The target is a BrnT family toxin from an Alphaproteobacteria bacterium, and its sequence is: MDEISKASYEEFDWHDEKRKTNINKHKIDFVDATRDIFPFIHVIIPARKEGDEQRYKAIGESNGNIITVIFTERNEGRLCWVISARRARKGEKDEYINIIRNGQQKEKT
The binder is a nanobody, which begins as: QVQLQESGGGLVQPGGSLRLSCAASGTGAGLIAMGWYRQAPGKERELVASISGGGSTNYAESVEGRFTISRDNVKNTLYLQMNSLKPEDTAMYYCRDAITDSWGQGTQVTVSS

Folding the sequences together gives this model.
Amino acid sequence: MDEISKASYEEFDWHDEKRKTNINKHKIDFVDATRDIFPFIHVIIPARKEGDEQRYKAIGESNGNIITVIFTERNEGRLCWVISARRARKGEKDEYINIIRNGQQKEKT
Amino acid sequence: QVQLQESGGGLVQPGGSLRLSCAASGTGAGLIAMGWYRQAPGKERELVASISGGGSTNYAESVEGRFTISRDNVKNTLYLQMNSLKPEDTAMYYCRDAITDSWGQGTQVTVSS
């Protein structure tokens, strides 16, 4: 299946204080990050588990940058609970490049 | 790493058009996550347009409907078609590769009434 067309979640939410802190620290609003990432090509990989809570990274493009959204799943996987959003690190950019190249190879065949 | 060279800037009257080009060279992948930025004197550099690896485009509100970003992956060239130019579009325009965080040297666009 085409990973570009995957719809990940029905709802997105977060702590309002975390949203404000993230804007101050990283200059990225969770609203913009989720709007720009999830409806378009992106990759989701598992992050390190925090206690019993499995965290994930969604890596995609927003406002001219490659960014990483850290989140957990709630409501039986229907809710994306955003924890942070920041510029992607090198390894995360590499994961994103791999997905894009695979998609481009499919279009050529 | 990727090297970027912009061209196509110049002096144009209001309402005119220009097409900017950004030639990419060097080792690596094609034009995956590219954008055009501009910087007017005394202002911060701002994103004008971007094109994603999947081909989705995004535009600053001030240029939407007037500018079109595109790329040619065979020629490794990014373009910015600029129509209905206004004096406030006067700036140095830069091409950027978001994967490598590489910038071109810039090309000047001057819109003079």
């Amino acid at each position: 299946m085409d990973e570009i067309s995957k719809a990940s979640y029905e709802e997105f939410d977060w702590h309002d204080e975390k949203r404000k802190t993230n804007i101050n620290k990283h200059k990225i609003d969770f609203v913009d990050a989720t709007r720009d990432i999830f409806p378009f090509i992106h990759v989701i990989i598992p992050a390190r588990k925090e206690g019993d809570e499995q965290r994930y990274k969604a890596i995609g493009e927003s406002n001219g940058n490659i960014i990483t959204v850290i989140f957990t799943e709630r409501n039986e996987g229907r809710l994306c609970w955003v924890i942070s959003a920041r510029r992607a690190r090198k390894g995360e950019k590499d994961e994103y490049i791999n997905i894009i190249r695979n998609g481009q190879q499919k279009e050529k065949t | 790493q990727v090297q970027l060279q912009e061209s196509g800037g110049g002096l144009v009257q209001p309402g005119g058009s220009l097409r900017l080009s950004c030639a990419a060279s060097g080792t690596g992948a094609g034009l995956i996550a590219m954008g055009w930025y501009r910087q007017a004197p005394g202002k911060e550099r701002e994103l004008v347009a971007s094109i994603s690896g999947g081909g989705s485009t995004n535009y600053a509100e001030s240029v939407e409907g007037r500018f079109t970003i595109s790329r040619d992956n065979v020629k490794n060239t990014l373009y910015l078609q600029m129509n209905s130019l206004k004096p406030e579009d006067t700036a140095m325009y830069y091409c950027r590769d978001a994967i490598t965080d590489s910038w071109g040297q810039g090309t000047q666009v001057t819109v003079s009434s």

BrnT proteins are the toxin halves of bacterial toxin-antitoxin pairs. Where does the nanobody sit on this one? Its three binding loops, CDR1, CDR2 and CDR3, meet a mixed patch: greasy Ile97 and Ile100 beside Lys93 on a helix; Glu61, Asn65, Ile66 and Arg87 on strands; and Phe40, Asn63 and Gly64 in loops. Residues are numbered straight along each chain, not by an antibody scheme. Structures and binding outcomes alike are computer predictions; nothing here has been measured. Each mutant is compared with the reference, the best design so far.

What happens if CDR2 takes G53S while CDR3 takes R96Q? The double mutant is a poorer predicted binder, so the reference stays. In the reference, Gly53's backbone hydrogen-bonds to the target's Glu61, while Arg96 hydrogen-bonds to Asn65 and to the backbone of Gly64, despite lying near the like-charged Arg87. The mutant's modelled pose is too uncertain to show what replaces these contacts. Gln96 is polar but uncharged and shorter than arginine, which may weaken its hold, though the pair can't be separated.

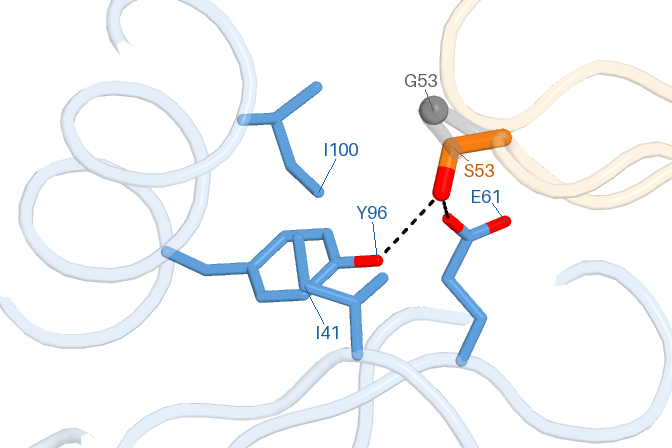
G53S in CDR2, with the target's Ile41, Glu61, Tyr96 and Ile100; old side chain gray, new one orange, target residues blue. Throughout, dashed lines are the polar contacts of just the one model drawn; some don't hold up in repeat predictions, and the text doesn't count them.

Does a slightly larger polar side chain help in CDR2, as in S52N? It is expected to hurt, and the mutation is dropped. Ser52 rests against the target's Glu61, and no reliable pose shows where Asn52 goes. Asparagine brings no positive charge to pair with that acid, which may be part of the reason.

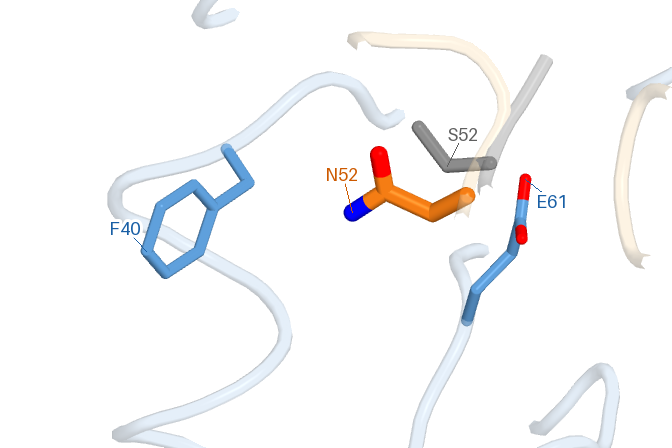
S52N beside the target's Phe40 and Glu61.

What if S52N is joined by A33R in CDR1 and I99W in CDR3? This mutant, too, is predicted to diminish binding, and the reference is unchanged. Ala33 only grazes Glu61 and Ile66, whereas Ile99 packs against Ile66 and Ile97 and its backbone hydrogen-bonds to Lys93. The new contacts can't be read with confidence. S52N already hurts alone; the two much larger side chains may add crowding, but their shares remain unknown.

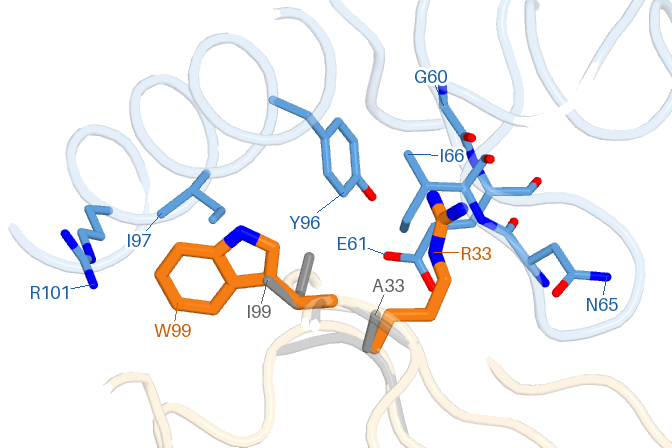
A33R and I99W, laid onto the earlier design's pose, near the target's Gly60, Glu61, Asn65, Ile66, Tyr96, Ile97 and Arg101.

Can Asp101, in CDR3, give up its charge through D101N? The change is predicted to be damaging and is not kept. Asp101 makes no steady contact in the reference, and the mutant's pose is unclear, so the contacts explain little. One plausible inference is that a negative charge suits a neighborhood containing the target's basic Arg87 and Lys93.

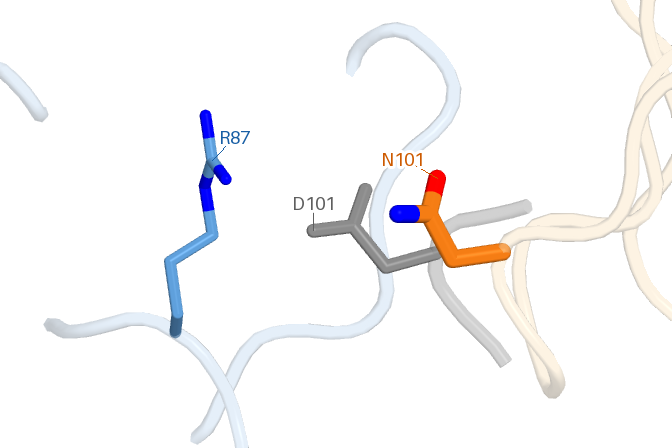
D101N, with the target's Arg87.

Would an aromatic ring do better at the same place, as D101Y? This mutant is also a poorer predicted binder, and Asp101 stays. Again there is no steady contact to lose and no trustworthy pose to inspect. Tyrosine, like asparagine, lacks the acid's charge, so the same tentative reading fits both.

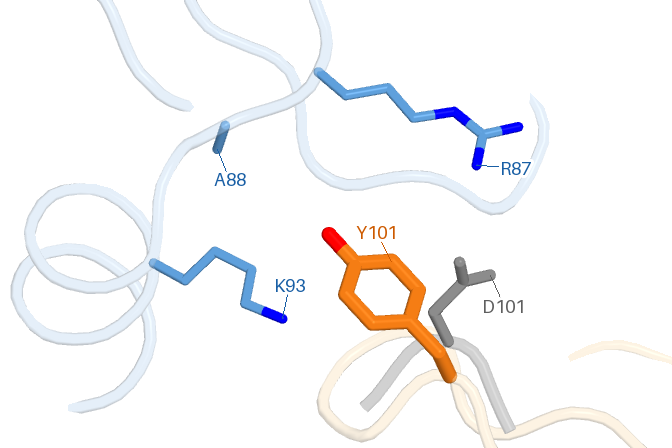
D101Y, with the target's Arg87, Ala88 and Lys93.

What follows from trimming CDR2 with S56A while enlarging CDR3 with A98Y? Together they are expected to hurt, and neither is carried forward. Ser56 packs against the target's Phe40, and Ala98's backbone hydrogen-bonds to Lys93. The model doesn't settle on a pose for the mutant. Tyrosine is far bulkier than alanine and may disturb the close fit at 98, but S56A could also contribute.

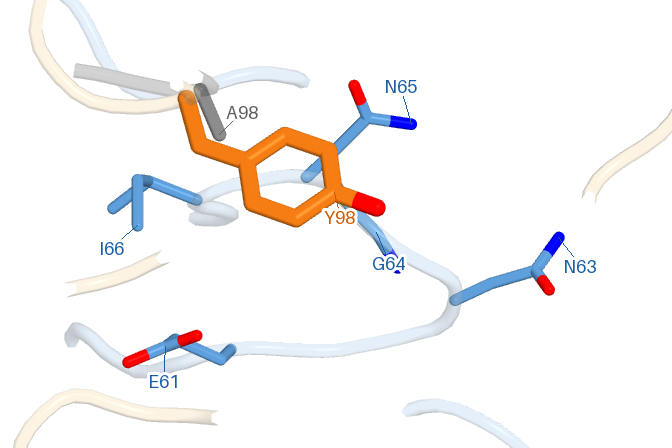
A98Y, laid onto the earlier design's pose, near the target's Glu61, Asn63, Gly64, Asn65 and Ile66.

And if Ser56 becomes acidic instead, by S56E? This single mutation is predicted to boost binding, and it enters the reference. Both Ser56 and Glu56 pack on the target's Phe40, so the listed contacts don't account for the gain. The benefit belongs to the mutation, but its cause stays open.

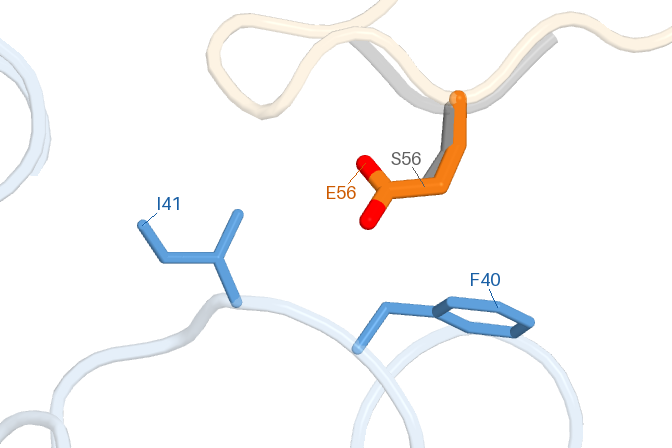
S56E beside the target's Phe40 and Ile41.

Could position 56 prefer an aromatic ring, with E56Y, while R96K keeps a positive charge in CDR3? The pair is predicted to be severely damaging, and both mutations are discarded. Glu56 had been packing on Phe40; Arg96 had been hydrogen-bonding to Asn65 and Gly64's backbone. No clear pose shows the replacements at work. E56Y removes the newly added acid, a possible cost, but this mutant can't tell us which change does the harm.

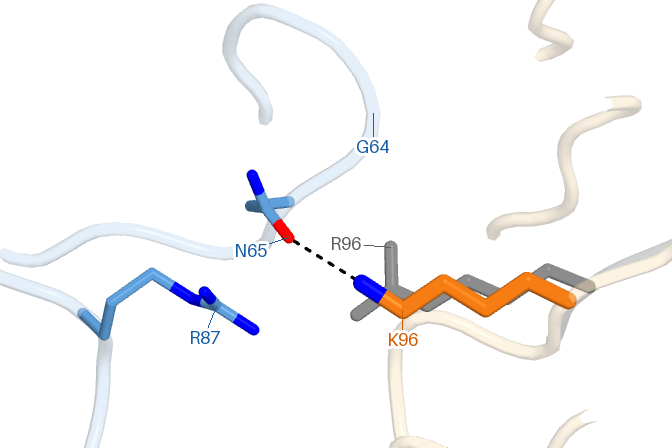
R96K, with the target's Gly64, Asn65 and Arg87.

How does the site respond to I32S in CDR1 together with G54W in CDR2? This mutant is a far poorer predicted binder, and the reference holds. Ile32 packs on the target's Ile97 and Ile100, while Gly54 makes only slight contact with Ile41 and Ile100. The new pose is not dependable. Small, polar serine is a weak substitute for isoleucine against greasy partners, though the bulky tryptophan may share the blame.

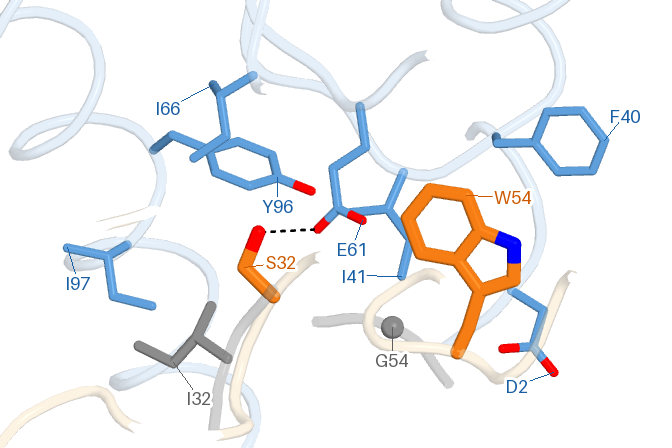
I32S and G54W, with the target's Asp2, Phe40, Ile41, Glu61, Ile66, Tyr96 and Ile97.

What if CDR2 gets two larger side chains at once, S52R and G53Y? The double mutant is expected to help greatly, and both mutations join the reference. Ser52 had only brushed Glu61; Arg52 hydrogen-bonds to the backbones of the target's Asp36 and Glu61 and packs on Phe40 and Glu61. Tyr53 retains Gly53's backbone hydrogen bond to Glu61, adds packing on Ile41 and Ile100, and hydrogen-bonds to Gln104. Elsewhere, Ala33 now packs on Ile66 and Asn58 hydrogen-bonds to Asn63, although Ile99's backbone bond to Lys93 is lost. Arginine's positive charge plausibly suits this acidic corner, but the gain belongs to the pair.

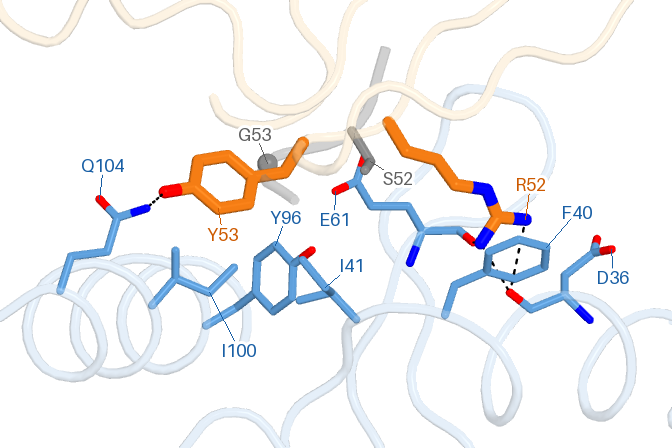
S52R and G53Y, with the target's Asp36, Phe40, Ile41, Glu61, Tyr96, Ile100 and Gln104.

Is grease alone enough at position 53, if Y53L comes with G54S? The mutant is predicted to diminish binding sharply, so Tyr53 and Gly54 remain. Leu53 keeps the backbone hydrogen bond to Glu61 and the packing on Ile100, but loses Ile41 and the hydrogen bond to Gln104. Residue 54 grazes Ile41 before and after. Arg96 also comes near the like-charged Lys93, while Ile99 gains packing on Tyr96. Leucine has no hydroxyl group to replace tyrosine's polar contact, a likely part of the loss.

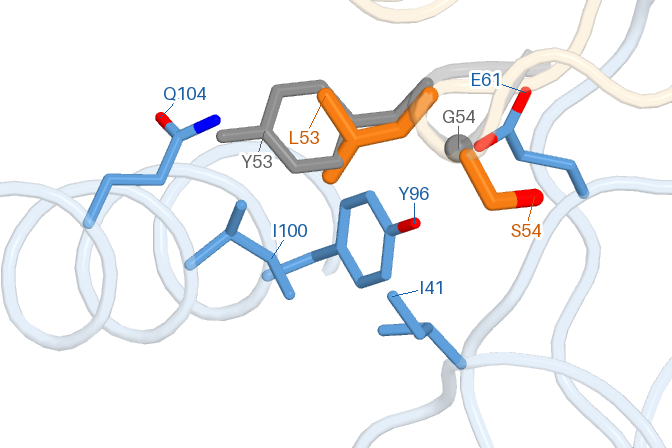
Y53L and G54S, with the target's Ile41, Glu61, Tyr96, Ile100 and Gln104.

Does it matter which greasy side chain fills position 99, as tested by I99L? The swap is predicted to be tolerated, with binding about the same, and the reference keeps Ile99. Leu99 still packs on the target's Ile66 and Ile97 and adds Lys93, while Tyr53 loses its packing on Ile41. The two side chains are equal in size and similarly greasy, which fits the near-tie.

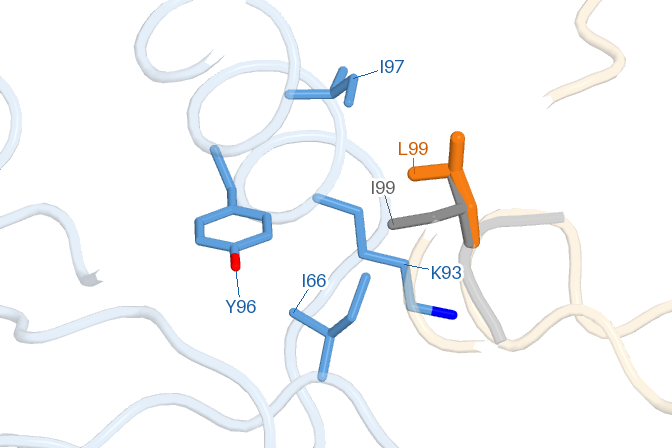
I99L, with the target's Ile66, Lys93, Tyr96 and Ile97.

What does I99L do in company with A33Y and R96K? The triple mutant is a better predicted binder, and all three mutations carry forward. Ala33 had packed on Glu61 and Ile66; Tyr33 also reaches Ser62, Gly64 and Asn65, and hydrogen-bonds to the backbones of Asn63 and Gly64. Lys96 preserves Arg96's hydrogen bonds to Asn65 and Gly64's backbone, as well as its closeness to Arg87. Leu99 packs on Lys93 and Ile97, and Asp101 gains a salt bridge with Arg87, while Asn58's bond to Asn63 disappears. Tyrosine's larger, partly polar ring offers a plausible reason, but the three mutations are not isolated here.

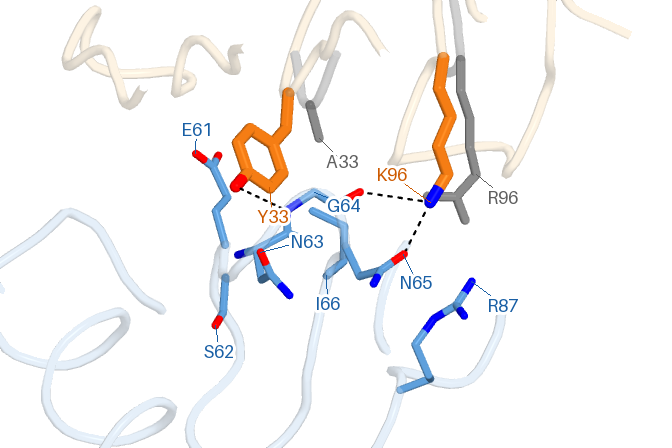
A33Y and R96K, with the target's Glu61, Ser62, Asn63, Gly64, Asn65, Ile66 and Arg87.

Can CDR2 now go back to small residues, with R52S and Y53G, alongside L99I in CDR3? This reversal is expected to hurt badly, and the reference is kept. At stake are Arg52's hydrogen bonds to the backbones of Asp36 and Glu61 and its packing on Phe40 and Glu61, plus Tyr53's contacts with Glu61, Ile100 and Gln104. Leu99 also packs on Lys93 and Ile97. The mutant's pose is unresolved. Since isoleucine and leucine had ranked alike at 99 in an earlier reference, losing the large CDR2 side chains looks the likelier cause.

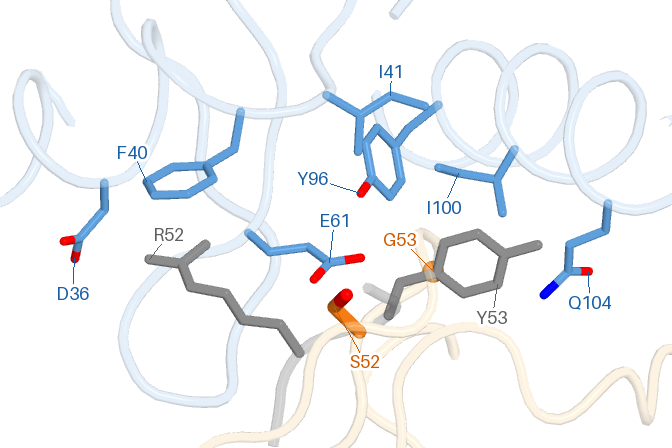
R52S and Y53G, with the target's Asp36, Phe40, Ile41, Glu61, Tyr96, Ile100 and Gln104.

And what if Y33A shrinks CDR1 while K96L removes a charge from CDR3? Predicted binding falls heavily, and both mutations are rejected. Ala33 keeps packing on Glu61 and Ile66 and gains a backbone hydrogen bond to Glu61, but loses Tyr33's wider contacts. Leu96 merely skims Gly64 and Asn65, where Lys96 had hydrogen-bonded. New hydrogen bonds from Tyr37 to Asn63's backbone and from Asn58 to Asn63 don't rescue the prediction. Leucine's greasy side chain cannot replace lysine's polar contacts, a probable contributor.

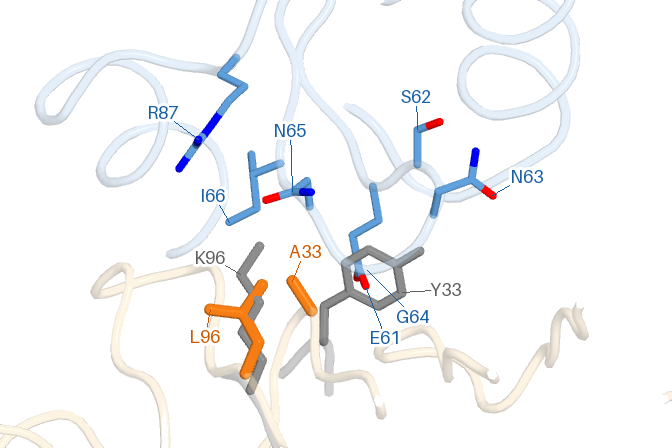
Y33A and K96L, with the target's Glu61, Ser62, Asn63, Gly64, Asn65, Ile66 and Arg87.

Is it tyrosine's ring or its hydroxyl that counts, if Y33F is made with G30L and L99V? The combination is predicted to be very damaging, so the reference stands. Phe33 keeps all of Tyr33's packing but loses the hydrogen bonds to the backbones of Asn63 and Gly64. Residue 30 scarcely meets Arg101 either way, and Val99 trades packing on Lys93 for Ile66 while keeping Ile97. The missing hydroxyl is a reasonable suspect, not an isolated cause.

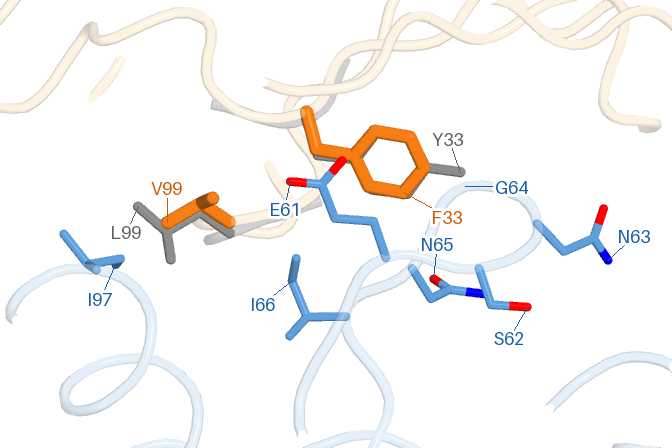
Y33F and L99V, with the target's Glu61, Ser62, Asn63, Gly64, Asn65, Ile66 and Ile97.

Will I32M in CDR1 and D101E in CDR3, both conservative on paper, pass? Together they make a much poorer predicted binder, and neither is adopted. Ile32's packing on Ile97 gives way to a faint touch on Ile100, and Ala98 loses its backbone hydrogen bond to Lys93. Glu101 keeps Asp101's salt bridges with Arg87 and Lys93. Charge alone therefore isn't sufficient; methionine's different shape may cost the fit against Ile97.

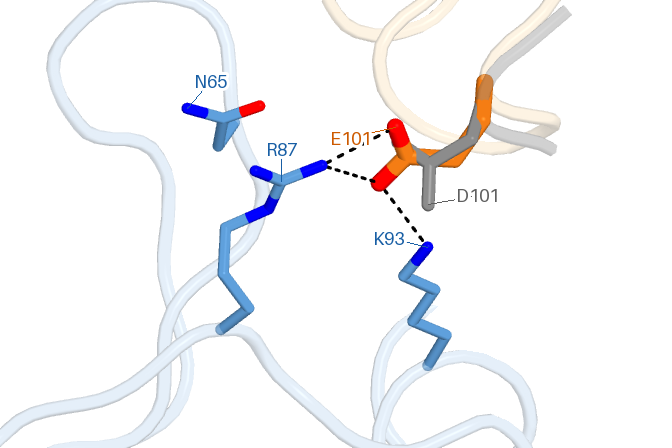
D101E, with the target's Asn65, Arg87 and Lys93.

What about a different pair in CDR1, G28I with I32V? This mutant is predicted to be advantageous, and both mutations enter the reference. Val32 still packs on the target's Ile97, while Ile28, where glycine had no steady contact, just reaches Arg101. Valine stays greasy and compact, which explains why it could be accepted, but these contacts don't explain the improvement or divide the credit.

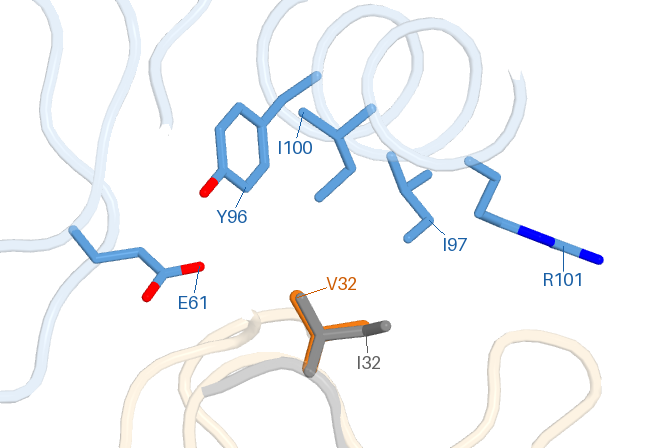
I32V, with the target's Glu61, Tyr96, Ile97, Ile100 and Arg101.

Which design stands at the end? It is this last mutant, predicted to bind far better than the starting nanobody, with a confidently modelled interface. It carries G28I, I32V, A33Y, S52R, G53Y, S56E, R96K and I99L: QVQLQESGGGLVQPGGSLRLSCAASGTIAGLVYMGWYRQAPGKERELVASIRYGGETNYAESVEGRFTISRDNVKNTLYLQMNSLKPEDTAMYYCKDALTDSWGQGTQVTVSS

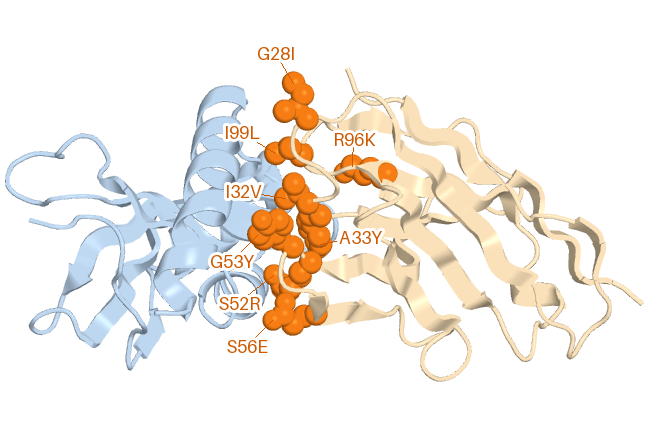
The whole final complex, target pale blue and binder pale orange, with side chains that differ from the start shown as orange spheres.

So what does this target want from a binder? The predictions favor a CDR2 with arginine at 52, reaching the backbones of Asp36 and Glu61, and tyrosine at 53, combining grease with a polar contact to Gln104. Their gain is shared, and reverting both, along with L99I, is costly. Glutamate at 56 earns its place alone, for reasons the contacts leave open.

In CDR1, the predictions favor tyrosine at 33 for packing plus hydrogen bonds to Asn63 and Gly64; alanine and phenylalanine do worse, though always with other mutations. At 32, compact, greasy isoleucine or valine suits Ile97, while serine and methionine appear only in losing combinations.

In CDR3, position 96 favors a positively charged, hydrogen-bonding side chain: arginine and lysine both appear in successful designs, even near Arg87. Position 99 favors leucine or isoleucine, and alanine at 98 is best left small. Aspartate at 101 is worth keeping, since losing its charge hurts even when nothing else changes. What to avoid, then, is stripping polar groups from Tyr33, Tyr53 or Lys96, shrinking the CDR2 contacts, or forcing in bulk, though that last warning rests on mixed mutants.